Redesigning a minibinder against an ArpU family regulator

The target is an ArpU family transcriptional regulator from Limosilactobacillus fermentum.

Target sequence: MSGLLFKDIDRHATAWRVIKFLDRPLDHYLAMSGKNRADLKSPILDSQPKGTPSGNANENRMVNIWLAGQVVDCVALAMQHSRKQCQDVLLGQYTVDEMSNNELAEALHLSTTTFTERKQEALNEFADRFEYWITKRGLTGEVPDLHVYR

Starting binder sequence: GFEGLTVDEAALAQIELSRQLIDIYFAIYFDPSVSPEEAERLADEYDRVYEQFKAAAEQRKRAAAQ

Predicted starting complex, target first:
Amino acid sequence: MSGLLFKDIDRHATAWRVIKFLDRPLDHYLAMSGKNRADLKSPILDSQPKGTPSGNANENRMVNIWLAGQVVDCVALAMQHSRKQCQDVLLGQYTVDEMSNNELAEALHLSTTTFTERKQEALNEFADRFEYWITKRGLTGEVPDLHVYR
Amino acid sequence: GFEGLTVDEAALAQIELSRQLIDIYFAIYFDPSVSPEEAERLADEYDRVYEQFKAAAEQRKRAAAQ
């Protein structure tokens, strides 16, 4: 059985899980990582080796901070690698100065029905791209899979 | 500037500038061919584009209030 074609994925429920992830856990990961937009002035910060935790609380806290930074990077990678029409939704509603559904639908010249379908498509593409980057960066099992299966 | 743009024009500008910001972020943090000197230049460019993004977002909000 091929999982590549997303067999058994509930696309509506997946989109909802992505919405919940982007609304709350992303802010938490940003806060834990110490990353914010001002840190973009720093030269290359992206290649910290994954450390082996020793078992004391300070080292476990440092591992959690590193993991949060990796998750934020995977969010950015997923958005950057999404198709343009999906990026329009993700960047318009899930970064900063977010537009409402109505504002974004009007800007994109979409009916409410078409916009709802596009948003579900964009959120599912995000889940796909995010899982790819989580896997590629060796984080499988550290972050929940955003797909919901039937 | 973005003065005089309609709500829809400012919204599209905001989205495009957001895309530029994420592309610059990618170049700084994930492109192994980018030298420290180029990363510093890109960080300066990010700041300039971010100011444009903020201006587009403010115009969108202002036009929507009219």

All structures and binding outcomes here are computed predictions, and none has been measured in an experiment.

What does Y25W+Y50F do to the starting binder? It is predicted to diminish binding severely. Binder Y25, on the first helix, rests against target L40 and A76 and hydrogen bonds to D73, while binder Y50, on the second helix, has no consistent contact. With both replaced, no reliable complex emerges. Tryptophan may fit the site poorly, but the two replacements cannot be separated.

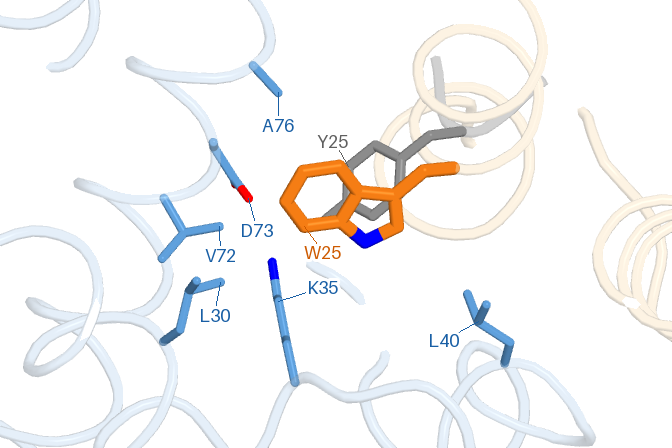
Y25W beside target L40, D73 and A76, with the old side chain in gray, the new one in orange and target residues in blue. Throughout, dashed lines are the polar contacts of just the one model drawn; the text follows the consensus of the predictions, so the two can differ.

How does D8N+S18A fare? It ranks higher and becomes the running best. Near the start of the first helix, binder N8 keeps the aspartate's contacts with target E106 and A107 without placing a negative charge beside E106. Binder A18 touches target L91 as serine did, offering the leucine a nonpolar partner. Either change could account for the gain.

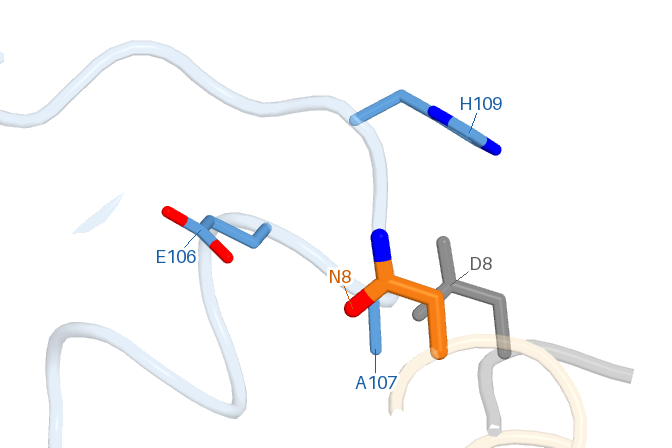
D8N with target E106, A107 and H109.

What about D47G+K61Q, both on the second helix? This candidate is expected to hurt binding and is set aside. Binder D47 loses its salt bridge to target R37, and binder K61 gives up one to target D97, which glutamine only grazes. Losing these charge pairs is a plausible cause, and glycine may also loosen the helix.

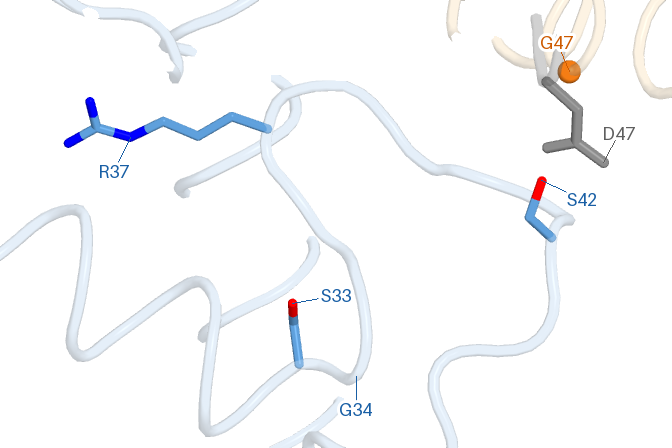
D47G with target S33, R37 and S42.

Where does D23R+Y50F land? It ranks lower than the running best. Binder D23 hydrogen bonds to target Q80, whereas the longer, positive arginine hardly reaches it. Binder position 50 stays marginal, brushing target S33 before and V96 after. The lost hydrogen bond is the more visible change, though it is not tested alone.

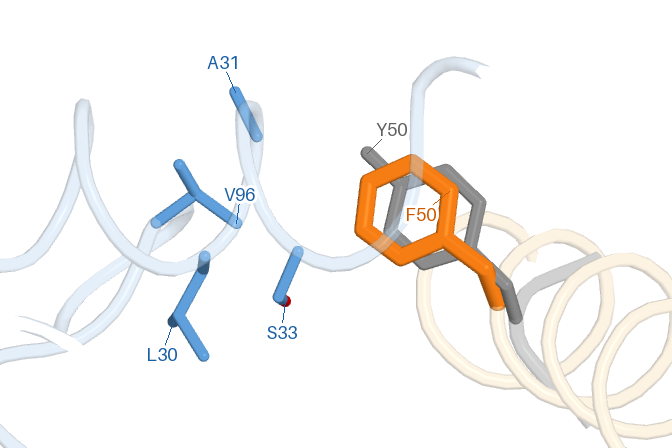
Y50F with target S33 and V96.

What happens with L21W alone? It is predicted to be highly damaging. Binder L21, on the first helix, has no lasting contact with the target, while tryptophan reaches target R37 and V96. Added contact is evidently no guarantee of a better design. The contacts do not explain the drop, though the large ring may disturb how the binder sits.

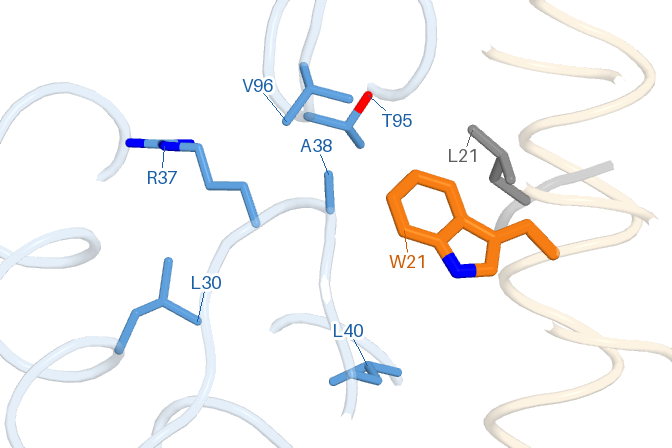
L21W with target R37, L40 and V96.

How does L12M+I22Y compare? It ranks far lower. Binder M12 touches target A107 just as leucine did. Binder I22 lies against target A76, and tyrosine extends to M79 and Q80, hydrogen bonding to Q80 and the nearby backbone. Meanwhile, binder D23 loses its bond to target Q80, and binder N8 and I15 lose contact with target A107 and D88. The larger ring may gain its contacts at the expense of the rest of the helix.

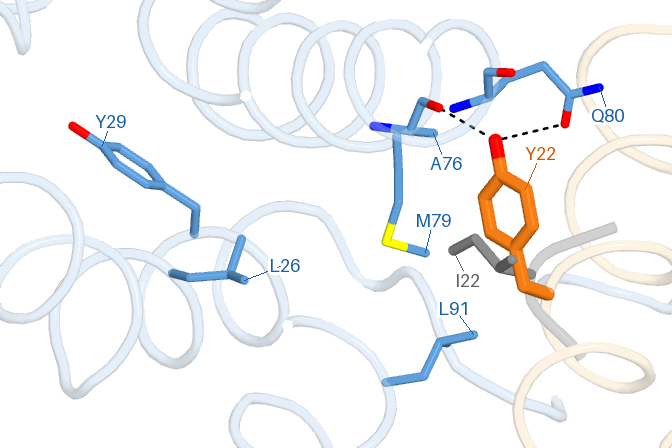
I22Y with target A76, M79 and Q80.

What is the effect of A18S+D47R? The pair is predicted to be strongly deleterious. Binder S18 still touches target L91 and adds a hydrogen bond to K41. Binder R47 cannot keep the aspartate's salt bridge to target R37, since both are now positive, and binder Y25 loses its bond to target D73. The charge reversal and the return of a polar group beside the leucine could both contribute.

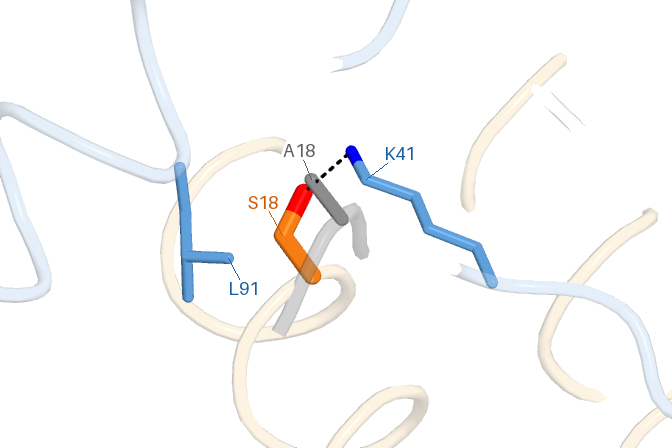
A18S with target K41 and L91.

And F26I on its own? It is predicted to boost binding and is carried into the running best. Binder F26 lies against target L77, Q80 and H81, while isoleucine trades H81 for A76. Binder R19 also gains contact with target Q87, and binder F30 with target R137. A compact, branched side chain seems to nest against this target helix better than a flat ring.

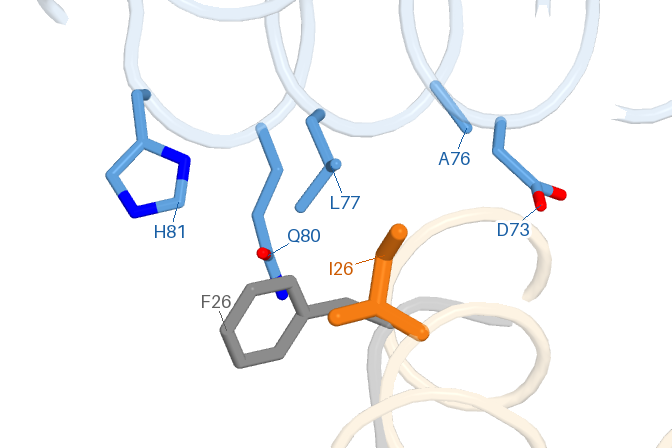
F26I with target A76, L77, Q80 and H81.

What comes of A18S+Y25F? It is expected to hurt binding badly. Binder S18 again bonds to target K41. Without its hydroxyl, binder residue 25 cannot bond to target D73, and the ring moves from A76 to S42, P43 and Q80. The binder's second helix picks up contacts with target K41 and S42. The hydroxyl may hold the ring in place, but the accompanying serine prevents a firm conclusion.

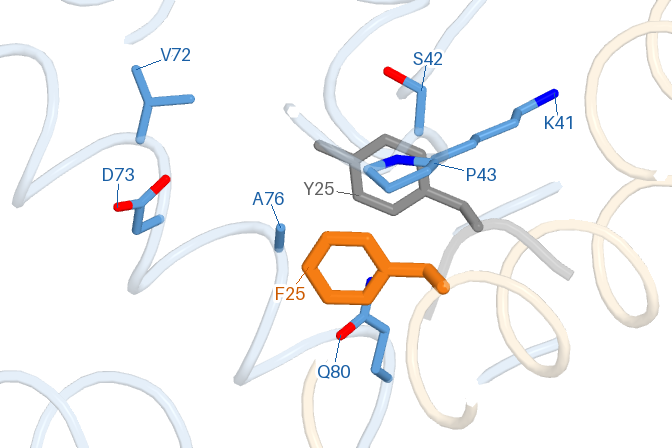
Y25F with target S42, P43, D73, A76 and Q80.

Does D44E make a difference? It is predicted to be neutral, and the running best stays. Neither acid at this position on the binder's second helix makes a persistent target contact, so a slightly longer side chain with the same charge probably has little to alter.

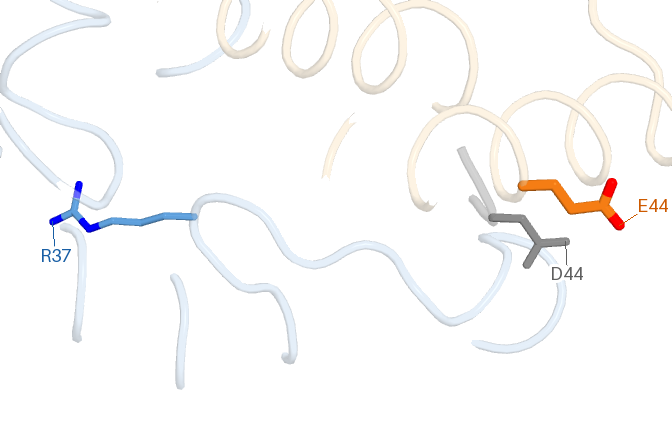
D44E with target R37.

What does Y29F+F30I do at the end of the first helix? It is predicted to be advantageous, and both replacements join the running best. Binder F29 keeps the tyrosine's contact with target L40 and adds K35, whose long carbon chain can suit a nonpolar ring. Binder I30 stays on target D73 and L77 but lets go of R137. The pair may fit more snugly, though neither replacement can take the credit alone.

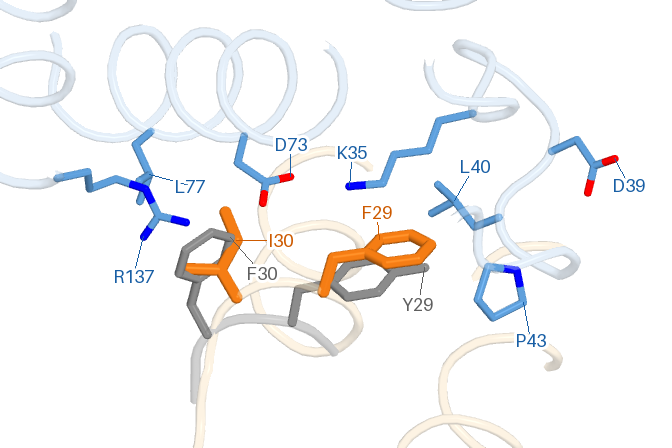
Y29F+F30I with target K35, L40, D73, L77 and R137.

How does R19Y+I28W turn out? It ranks far lower, with no dependable binding arrangement. Binder R19, midway along the first helix, forms a salt bridge with target D88, hydrogen bonds to Q87 and lies against L91 and the like-charged K84. Tyrosine cannot supply that charge pair. Binder I28 touches target L40, where tryptophan may be too bulky.

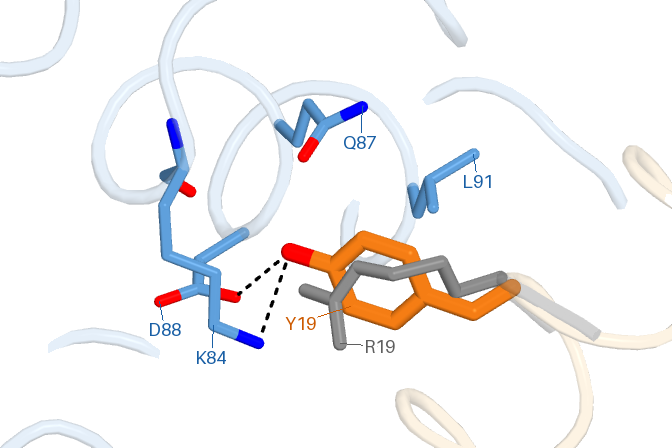
R19Y with target K84, Q87, D88 and L91.

What about I15M+A43Q? It is predicted to diminish binding sharply. Binder I15 sits against target D88 and M99, and methionine keeps both while reaching G92 and L104. Binder position 43 has no stable contact before or after. These contacts leave the decline unexplained, although the flexible methionine may fit less precisely than isoleucine.

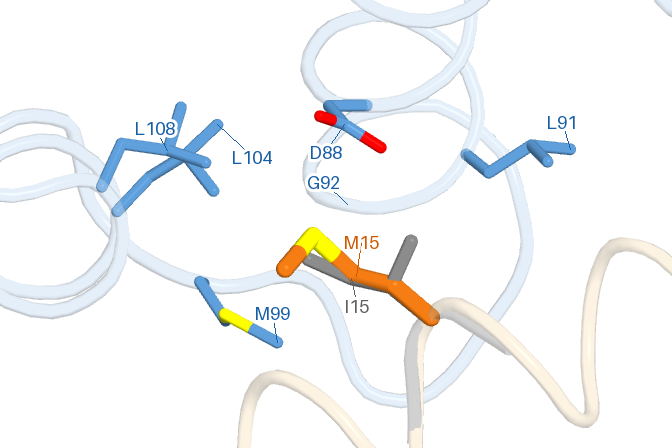
I15M with target D88, G92, M99 and L104.

How does Y25L+F29Y perform? It is predicted to be deleterious, and the binder shifts on the target. In the running best, binder Y25 hydrogen bonds to target K35 and D73 and also rests on V72 and A76. Leucine gives all this up and touches the target's Y29 instead. The binder's own restored Y29 loses target K35 and only skims L40. Together, the replacements appear to loosen this end of the interface.

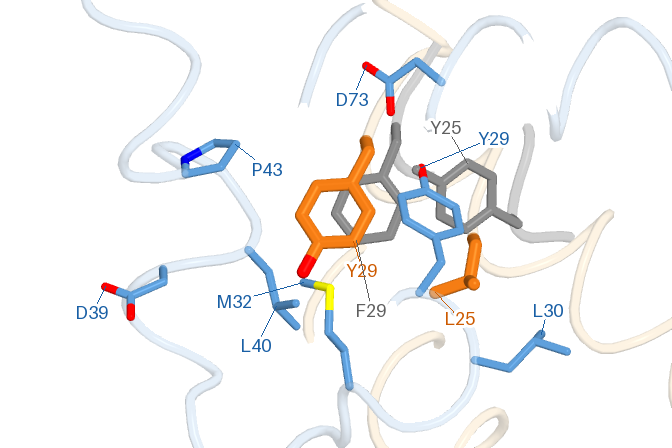
Y25L+F29Y with target Y29, L30, L40 and D73.

What does R19M do by itself? It is predicted to be very damaging. The binder adopts a different placement, with its M19 against target M32 and N64, and the arginine's links to target Q87 and D88 are gone. Methionine is long but uncharged, so this single replacement suggests that arginine's charge and hydrogen bonding help locate the binder.

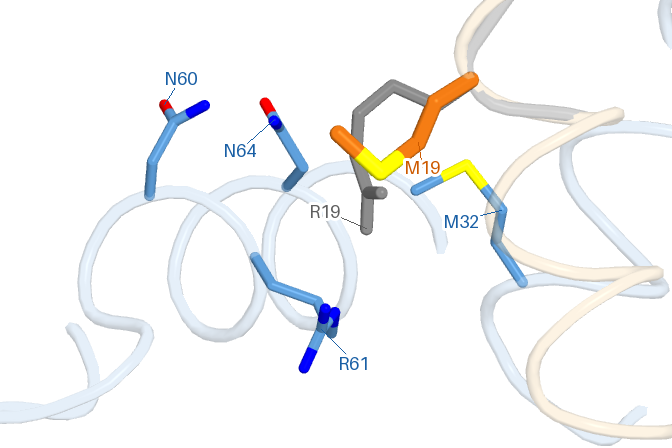
R19M with target M32 and N64, the old binder laid onto the new pose.

Where does N8D+I26T fall? It ranks about level with the running best, which is retained. Binder D8 keeps target A107 but brings back the negative charge near E106. Binder T26 stays on target A76 and Q80, losing L77 and adding a hydrogen bond to Q80. Threonine is branched like isoleucine, which may explain the tolerance, though opposing effects could also cancel.

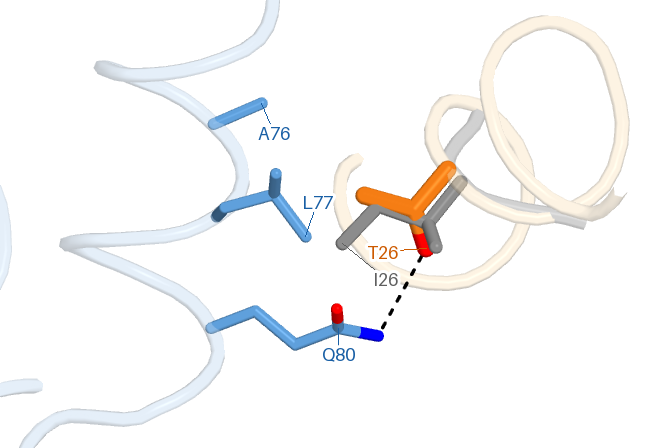
I26T with target A76, L77 and Q80.

And N8D+I26F? This candidate ranks lower, and the binder's position shifts. Binder D8 again sits near target E106. Binder F26 keeps target L77 and Q80 but misses A76, while binder I22 loses target A76 and binder Y25 no longer rests on target K35. The previous candidate also carries N8D, so the comparison points to phenylalanine, in agreement with the F26I result.

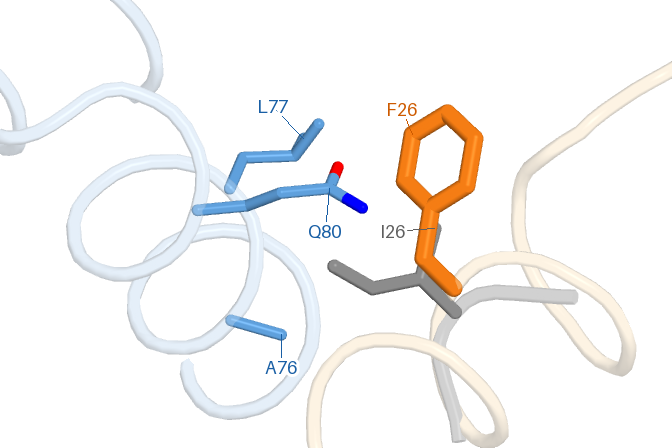
I26F with target A76, L77 and Q80.

What follows from D23N+I26V? The pair is predicted to be tolerated, with no clear gain, and is not kept. Binder N23 preserves the hydrogen bond to target Q80, suggesting that the negative charge is dispensable. Binder V26 touches target A76, L77 and Q80 just as isoleucine does, although binder Y25 again stops resting on target K35.

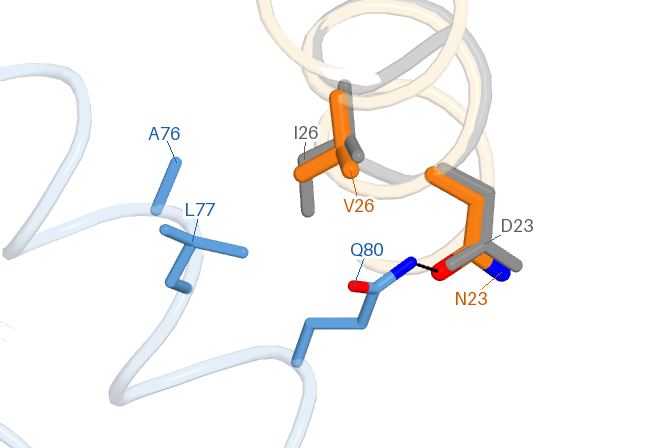
I26V+D23N with target A76, L77 and Q80.

The best design overall carries D8N+S18A+F26I+Y29F+F30I. It ranks far higher than the starting binder, and its interface is predicted with confidence.

Final binder sequence: GFEGLTVNEAALAQIELARQLIDIYIAIFIDPSVSPEEAERLADEYDRVYEQFKAAAEQRKRAAAQ

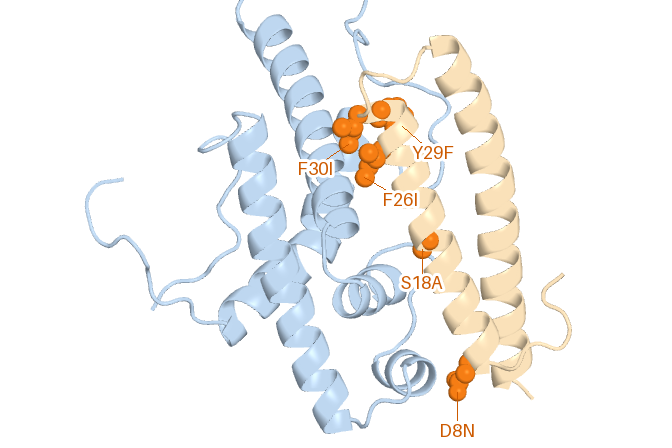
The final complex, with the target in pale blue, the binder in pale orange and side chains that differ from the start as orange spheres.

The predictions favor a binder whose first helix carries most of the interface. Its clearest preferences are arginine at 19, pairing with target D88 and Q87, and a compact branched residue at 26 against target A76, L77 and Q80. Evidence from paired replacements also supports tyrosine at 25, bonding to target D73 and K35, and a short polar residue at 23 for target Q80.

Around these, the favored binder has isoleucine at 15 and 22, alanine at 18 beside target L91, and phenylalanine at 29 with isoleucine at 30 near target L40 and L77. Asparagine at 8 avoids a like charge beside target E106, though its separate benefit is uncertain. On the binder's second helix, F53, A57, R60 and K61 meet the target stretch from V96 to E103, with the two positive residues pairing with target E103 and D97.

The predictions argue against tryptophan at binder position 21, phenylalanine at 26 and loss of the arginine at 19. Less directly, they discourage extra bulk at 15, 22 and 28, removing the tyrosine at 25, and giving up the charges at 47 and 61. Several candidates gain contacts and still rank far lower, so this target appears to reward side chains that fit closely while leaving the existing polar links intact.